# An antibody Fv against carbonyl reductase family member 4

The starting design is an antibody Fv whose binding loops lie across helices and adjoining loops of carbonyl reductase family member 4 from Sauria.

Target sequence, possibly a single domain: MSKVCAVFGGSRGIGQAVAQLLAQKGYCVAVIARNLDRAQATVDGLGAGHLALSCDITKEEAIQKTFKEIENKLGHISCLVNAAGINRIRPQGQEKQKTWNQD

Starting design: VH: QVQLQQSGSELVRPGASVKLSCKASGYTFTGSDVHWVKQRPGQGLEWIGTIDEVTGFTYYDEKFKNKATLTVDTSSSTAFMQLSSLTSEDSAVYFCTRLIFYRIVRTRELYWGQGTLVTVSA VL: QAVVTQESALTTSPGETVTLTCRSSTGAVKASHYANWVQEKPDHFFTGLIGDTSNRMPGVPARFSGSLIGHKAALTITGAQTEDESVYFCALQRNRRWVFGGGTKLTVL

Modelled complex:
């Protein structure tokens, strides 16, 4: 069963490149961006089994709902990539397997 | 076995509102998207909108964002669609469908309800 | 806005192989579009046939198969039967939204 990785800021730049690499390595990738169309465009390049999501990362409740949706639909999040430039992106009350910040 | 049971036919007046329901049974998975679809004779199928069963996030087609309001009651596994300011153009069969995510086998299955006929008549 | 196009009608005979296609106005149909095929039987009775491009739904006869062929989604009926006379819709998922084709009326004579 493929591991799940959540990539915030995955619609462009370093986040997009990381999402592509993770999918190539067999991860099931959730690509999160403010703009759903841009997140979907990244997922279209990854193939089946991935998920595009929109999230306003300035809203804590939206971030937590995003994590819950990913877990409900894809399963346990094994890694978290933060390419969105905000350090408060993390699962509420959860252990973290792996986190990358942009830079 | 997954089953979707929709509420019964509605006969309503122009300008009124109606609330349709769709109850799911036969699955215990935590993740589904509930989609609503409109079928008019000769018009094929139109996607109205989607609601995430757990988070309540909604997505609407542009044509329906001021017509339809989607809600869920997670405790009863029942999804709702309210249609407002009804006109004759809203007379149609309305389907609920559920996209169920099977996380272990990494597949998605779309199930259909039996449809609800809404007739808007003066 | 994406438009999904299907043949309006096809005619086949019992025992023949027929393929219905599903094209997107925005480009090639990809696995990420999760092509679904749905059969409409008389009295607006809809039954899912194929999900996730090629995944046969529970209880669907083996003669139904789904694939991606030549930038389109395809539904192939191998050994068509008279009971297969129906309208078949394809649906593609884009941006968490579904877009339905106009449906293909299949006649089995």
């Amino acid at each position: 069963m493929s591991k799940v990785c959540a990539v915030f800021g995955g619609s462009r730049g370093i986040g997009q490149a990381v999402a592509q690499l993770l999918a190539q390595k067999g991860y099931c990738v959730a690509v999160i961006a403010r703009n759903l169309d841009r997140a979907q465009a990244t997922v279209d390049g990854l193939g089946a089994g991935h998920l595009a999501l929109s999230c306003d990362i300035t809203k804590e409740e939206a971030i937590q709902k995003t994590f819950k949706e990913i877990e409900n639909k894809l399963g346990h999040i094994s890694c978290l990539v933060n390419a969105a430039g905000i350090n408060r992106i993390r699962p509420q009350g959860q252990e973290k397997q792996k986190t990358w910040n942009q830079d | 076995q997954v089953q979707l049971q929709q509420s019964g036919s509605e006969l309503v007046r122009p300008g009124a509102s109606v609330k349709l329901s769709c109850k799911a049974s036969g699955y215990t998975f935590t993740g589904s998207d509930v989609h609503w679809v409109k079928q008019r004779p000769g018009q094929g199928l139109e996607w109205i909108g989607t609601i995430d069963e757990v988070t309540g996030f909604t997505y609407y087609d542009e044509k329906f964002k001021n017509k339809a309001t989607l809600t869920v009651d997670t405790s009863s596994s029942t999804a709702f669609m309210q249609l407002s300011s009804l006109t004759s153009e809203d007379s149609a069969v309305y389907f609920c469908t559920r996209l169920i995510f099977y996380r272990i086998v990494r597949t998605r299955e779309l199930y259909w309800g039996q449809g609800t006929l809404v007739t808007v008549s003066a | 806005q994406a438009v999904v196009t299907q043949e309006s009608a096809l005619t086949t005979s019992p025992g023949e192989t027929v393929t219905l296609t599903c094209r997107s106005s925005t480009g090639a149909v990809k696995a990420s579009h999760y092509a679904n095929w749905v059969q409409e039987k008389p009295d607006h009775f809809f039954t899912g046939l194929i999900g996730d491009t090629s995944n046969r739904m529970p209880g669907v006869p083996a003669r139904f198969s789904g694939s991606l062929i030549g930038h389109k989604a395809a539904l192939t009926i191998t050994g068509a039967q008279t009971e297969d006379e129906s309208v078949y819709f394809c649906a593609l998922q884009r941006n968490r939204r579904w877009v339905f084709g106009g449906g293909t009326k299949l006649t089995v004579l």

All structures and binding outcomes here are computed predictions, not measurements. Numbering is sequential along each chain. Binder residues are labelled VH or VL, and unlabelled residues belong to the target.

At the start, VH Asp33 and VH Asp52 form salt bridges with Lys73, while VH Phe101 rests against it. VL Arg96 pairs with nearby Glu69. VH Arg103 and VH Arg106 hydrogen-bond to the target's backbone, and VL Ser32 and VL Asn95 to Asp44 and Asp37. Each step mutates the parent, meaning the best design so far.

## Lys73 and the stretch from Asp44 to His50

Step 1 combines VH Asp33→Tyr and VH Phe57→Tyr, and is predicted to destabilize the complex greatly. No reliable pose emerges. Tyrosine cannot supply the charge that VH Asp33 offers Lys73, a plausible cause, though the change beside Lys65 may also matter.

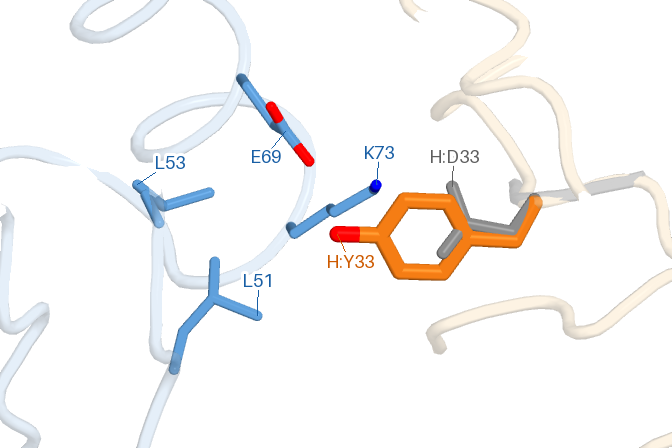
VH Asp33→Tyr laid onto the parent's pose near Glu69 and Lys73, with the old side chain gray, the new one orange and target residues blue. In every panel, a dashed line is a polar contact in that particular model; only those that persist from model to model count as bonds in the text.

Carrying VH Asp52→Glu and VL Ser32→Thr in step 2, the binder is impaired in predicted binding. The glutamate keeps the Lys73 salt bridge, but the threonine trades the Asp44 hydrogen bond for contact with Gly47. Its extra methyl group may fit awkwardly.

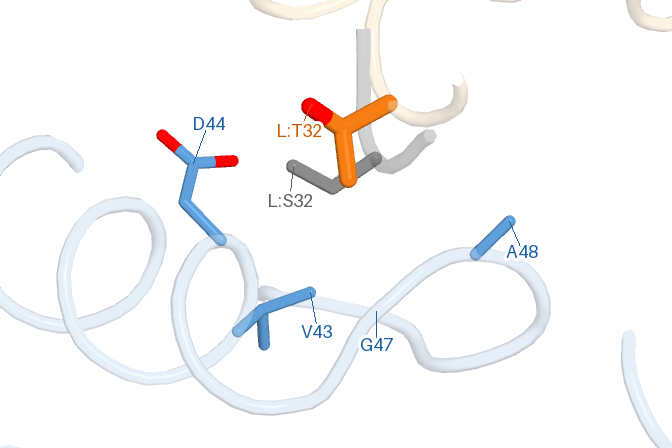
VL Ser32→Thr beside Val43, Asp44, Gly47 and Ala48.

In step 3, predicted binding with VH Ile104→Arg and VL Tyr34→Asn improves. VH position 104 only grazes Met1 either way. The asparagine gives up the tyrosine's packing against Ala48 and its hydrogen bonds to the Gly49 and His50 backbone, while VL Ser32 settles against Asp44. These changes do not readily explain the gain. This variant becomes the parent.

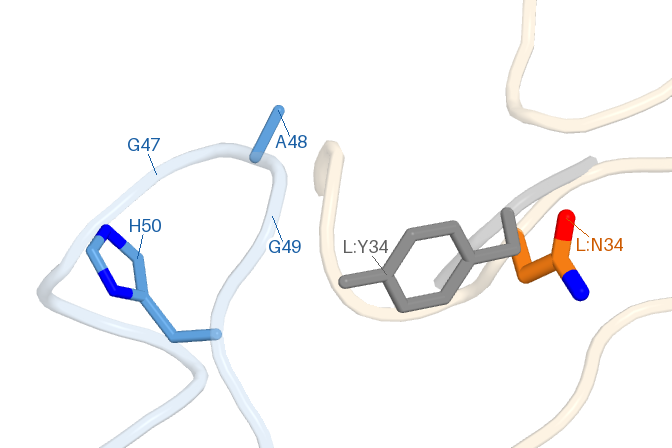
VL Tyr34→Asn beside the target loop from Gly47 to His50.

## The target's N-terminus and the Lys65 helix

For the step 4 variant, VH Arg106→Pro with VL Ser32→Gly, computed affinity falls sharply. The arginine lies against Met1, Cys28 and Leu74 and hydrogen-bonds to the backbone of Ser2 and Leu74. Proline keeps none of this, and glycine has no hydroxyl for Asp44, so either loss could be responsible.

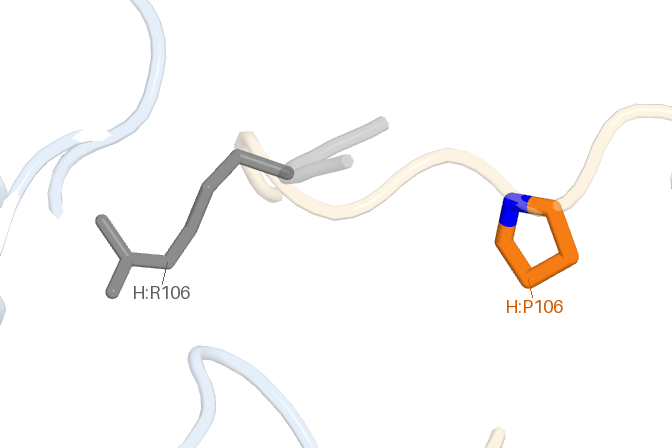
VH Arg106→Pro, with the parent laid onto the new pose and no target residue close enough to draw.

Step 5's variant, VH Gly31→Leu with VH Thr55→Val, loses predicted affinity. Both side chains gain contact, leucine with Asn72 and valine with Lys65 and Glu69, but VH Arg106 leaves Cys28 and VL Ser32 loses its packing against Asp44. Covering polar residues with hydrophobic groups may cost more than it returns.

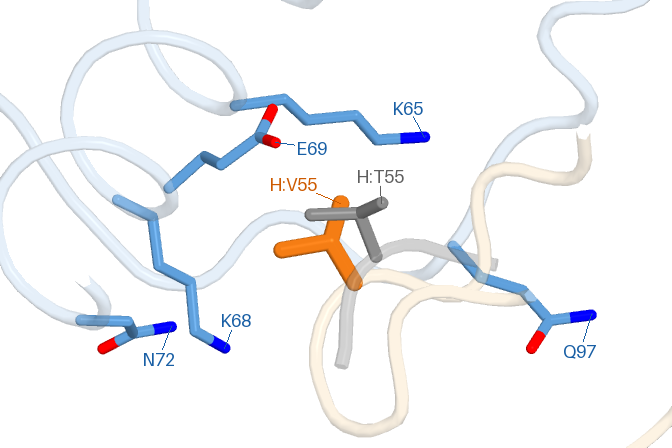
VH Thr55→Val near Lys65, Lys68, Glu69 and Asn72.

Step 6 pairs VH Thr55→Trp with VH Arg106→Ile and strongly destabilizes the modelled complex. The binder shifts, placing tryptophan against Lys68 and Asn72 and isoleucine against Lys73. New hydrogen bonds to Glu69 and Asn72 apparently cannot replace the backbone bonds that VH Arg103 and VH Arg106 make in the parent.

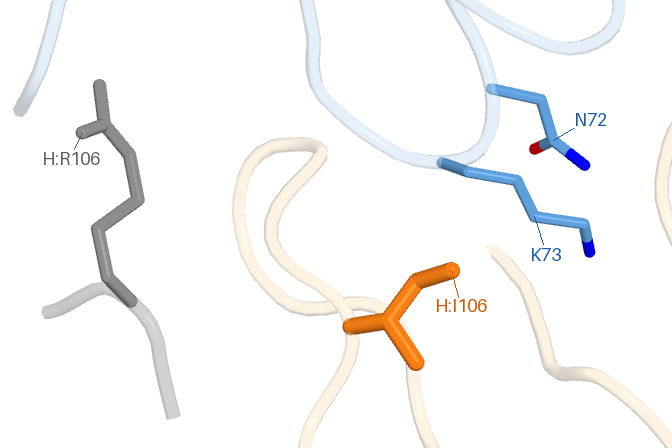
VH Arg106→Ile near Asn72 and Lys73, with the parent laid onto the new pose.

With VH Arg106→Met and VL Ser32→Arg in step 7, the binder is severely impaired in predicted binding and cannot be placed with confidence. Methionine is long and flexible but lacks arginine's hydrogen-bond donors. The new arginine could complement Asp44 in charge, yet may be too large for the serine's place.

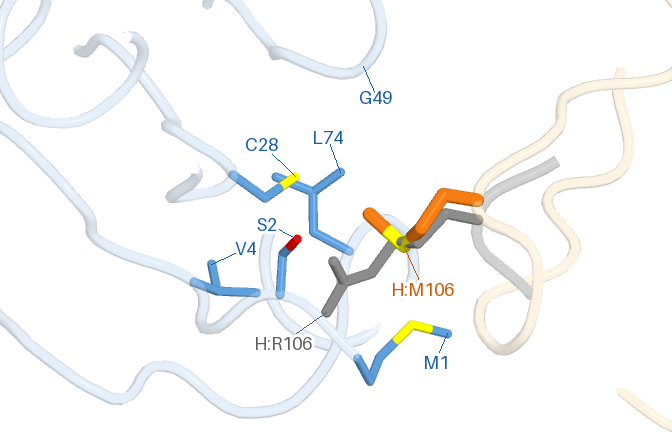
VH Arg106→Met laid onto the parent's pose near Met1, Ser2, Cys28 and Leu74.

## The charges at Glu69, Lys73 and Asp44

In step 8, modelled binding with VH Phe101→Ser and VL Arg96→Glu worsens greatly. The pose is uncertain, but chemistry suggests two causes: serine removes the ring beside Lys73, and glutamate turns an attraction to Glu69 into likely repulsion.

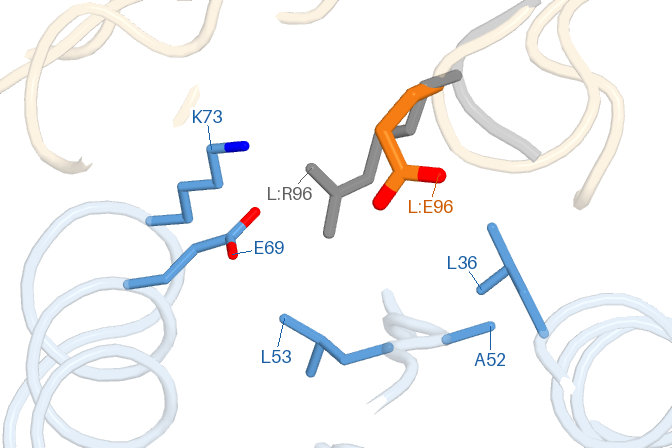
VL Arg96→Glu laid onto the parent's pose near Leu36, Glu69 and Lys73.

For VH Asp33→Ser with VL Arg94→Pro, step 9, predicted affinity drops steeply. In the parent, the aspartate pairs with Lys73, while the arginine lies along Gln40 and pairs with Asp44. Neither replacement holds a stable contact, so the lost salt bridges are a likely explanation.

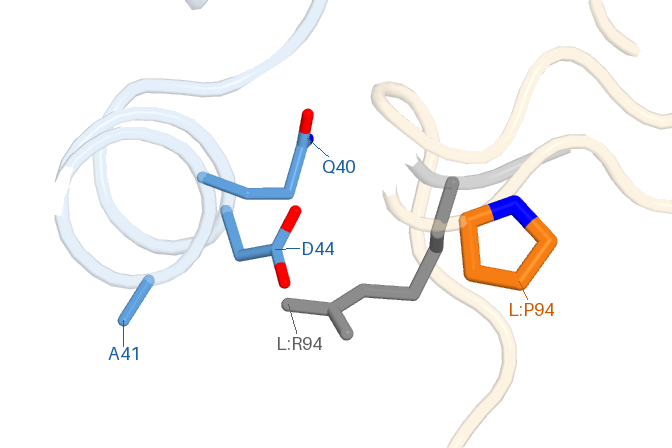
VL Arg94→Pro beside Gln40, Ala41 and Asp44.

The step 10 variant, VH Asp33→Leu with VL Arg96→Asp, loses much of its computed affinity and has no dependable pose. Lys73 and Glu69 each lose an oppositely charged partner, again suggesting that this patch needs complementary charges.

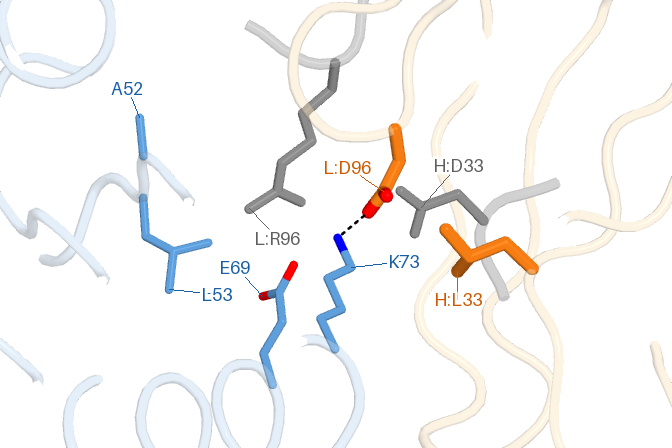
VL Arg96→Asp and VH Asp33→Leu near Ala52, Leu53, Glu69 and Lys73.

Step 11 introduces VH Phe101→Ile and VL Ser32→Thr, and is expected to destabilize the complex severely. The new contacts cannot be read with confidence. Branched isoleucine may substitute poorly for a flat ring against Lys73, and the threonine may disturb the Asp44 bond as in step 2.

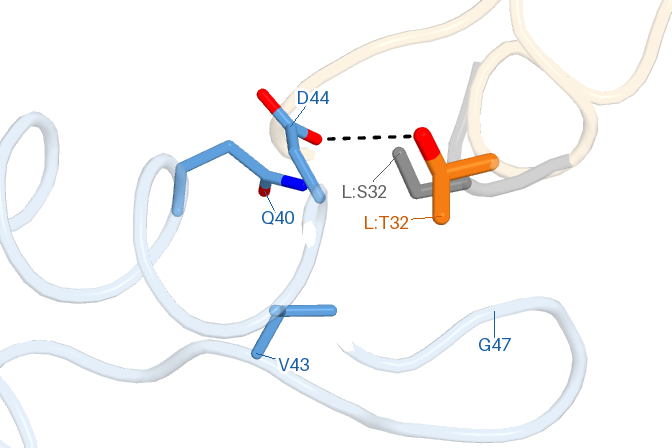
VL Ser32→Thr near Gln40, Val43, Asp44 and Gly47.

## Lys65, Met1 and the Gly49 loop

Carrying VH Phe57→Asn and VH Arg104→Asn in step 12, the binder is improved in predicted binding. VH Asn57 only brushes Lys65, where the ring had rested, and VH Thr55 now lies against that lysine and hydrogen-bonds to it through its own backbone. VH position 104 still just grazes Met1. Removing the ring may let the loop approach more closely, though neither mutation is tested alone. This variant becomes the parent.

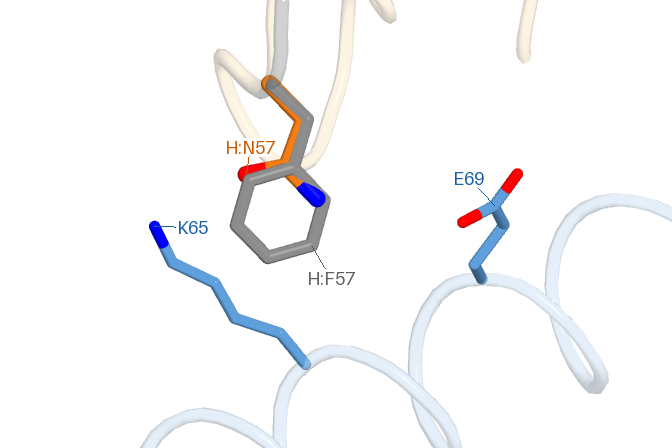
VH Phe57→Asn beside Lys65 and Glu69.

In step 13, predicted binding with VH Phe101→Tyr and VL Asn34→Tyr worsens. VH Tyr101 still meets Lys73, and VL Tyr34 regains its contacts from Ala48 to His50, while VL Lys30 loses touch with Asp44. The contacts offer no clear explanation.

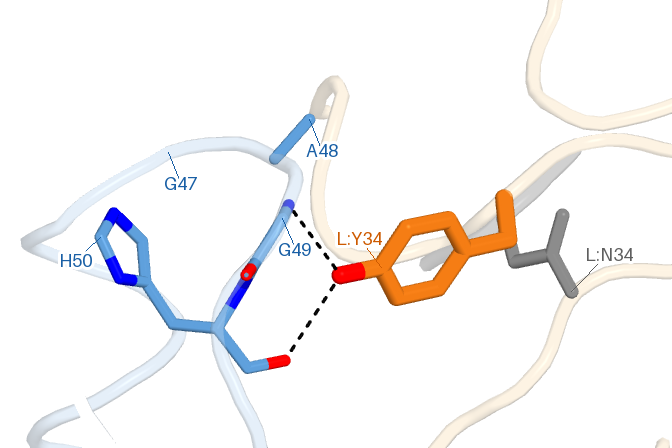
VL Asn34→Tyr beside Gly47, Ala48, Gly49 and His50.

For step 14, VH Asn104→Arg with VL Asn34→Tyr, computed affinity falls. The tyrosine bonds to the His50 backbone, the arginine hardly reaches Met1, and VH Thr55 loses its hydrogen bond to Lys65. Together with steps 3 and 13, this suggests that asparagine suits VL position 34 better, despite making less contact.

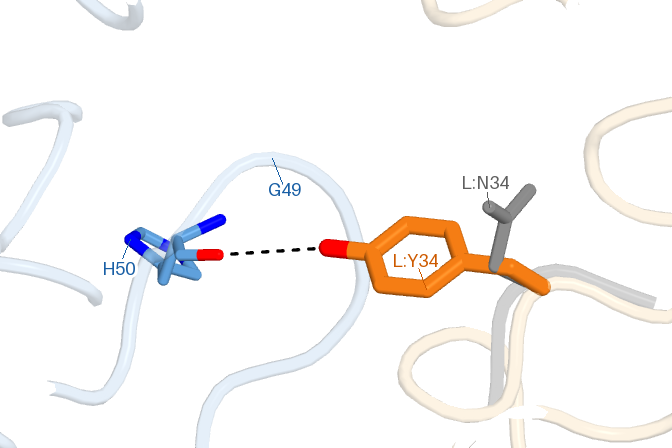
VL Asn34→Tyr beside Gly49 and His50.

## The helix end from Glu71 to Leu74

Step 15's variant, VH Arg103→Asn with VH Arg106→Leu, suffers a large loss of predicted affinity and yields no trustworthy pose. The parent's arginines reach the backbone of Glu71, Ser2 and Leu74. Asparagine is probably too short for that role, and leucine's side chain cannot hydrogen-bond.

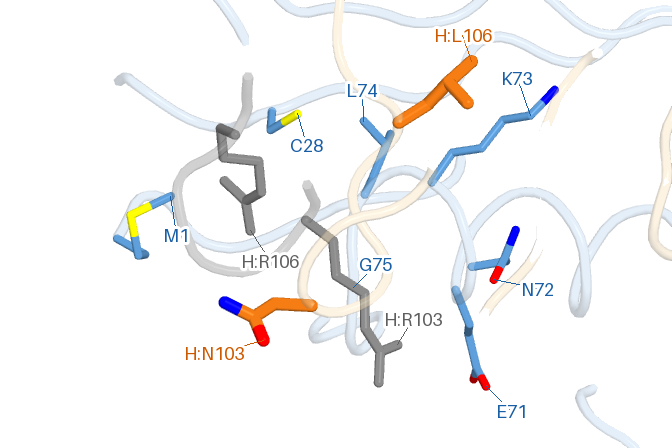
VH Arg103→Asn and VH Arg106→Leu laid onto the parent's pose near Met1, Cys28, Glu71 and Leu74.

Step 16 joins VH Gly31→Lys to VH Phe101→Leu and greatly destabilizes the predicted complex. The lysine's backbone bonds to Asn72, but leucine only skims Asn72 and Lys73, and VH Thr55 loses its packing against Lys65. As in steps 8 and 11, the missing aromatic ring is a likely contributor.

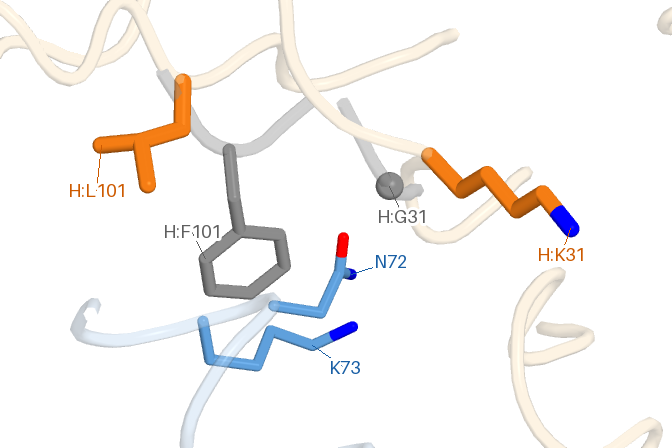
VH Phe101→Leu and VH Gly31→Lys beside Asn72 and Lys73.

## The whole interface

The best design comes from step 12 and differs from the start by VH Phe57→Asn, VH Ile104→Asn and VL Tyr34→Asn. It is predicted to bind far better than the start, with moderate confidence in the modelled interface.

Final design: VH: QVQLQQSGSELVRPGASVKLSCKASGYTFTGSDVHWVKQRPGQGLEWIGTIDEVTGNTYYDEKFKNKATLTVDTSSSTAFMQLSSLTSEDSAVYFCTRLIFYRNVRTRELYWGQGTLVTVSA VL: QAVVTQESALTTSPGETVTLTCRSSTGAVKASHNANWVQEKPDHFFTGLIGDTSNRMPGVPARFSGSLIGHKAALTITGAQTEDESVYFCALQRNRRWVFGGGTKLTVL

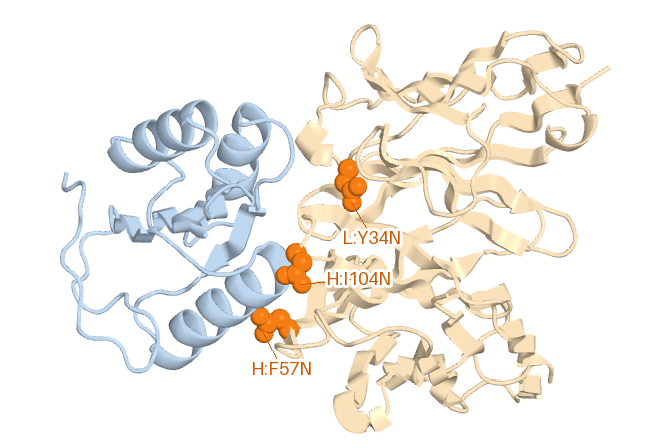
The final complex, with the target pale blue, the binder pale orange and side chains that differ from the start as orange spheres.

Because every step pairs mutations, preferences at single positions remain inferences. The predictions favor aspartates at VH 33 and VH 52 and an aromatic ring at VH 101 around Lys73, with arginines at VL 96 for Glu69 and VL 94 for Asp44. They also favor long hydrogen-bond donors, VH Arg103 and especially VH Arg106, for the target's backbone, and a small serine at VL 32 for Asp44.

At VH 57, VH 104 and VL 34, the predictions favor modest, polar asparagines that make little contact. They argue against removing or reversing the paired charges, replacing VH Arg106 with a nonpolar residue, and adding hydrophobic bulk against the polar helix from Lys65 to Asn72.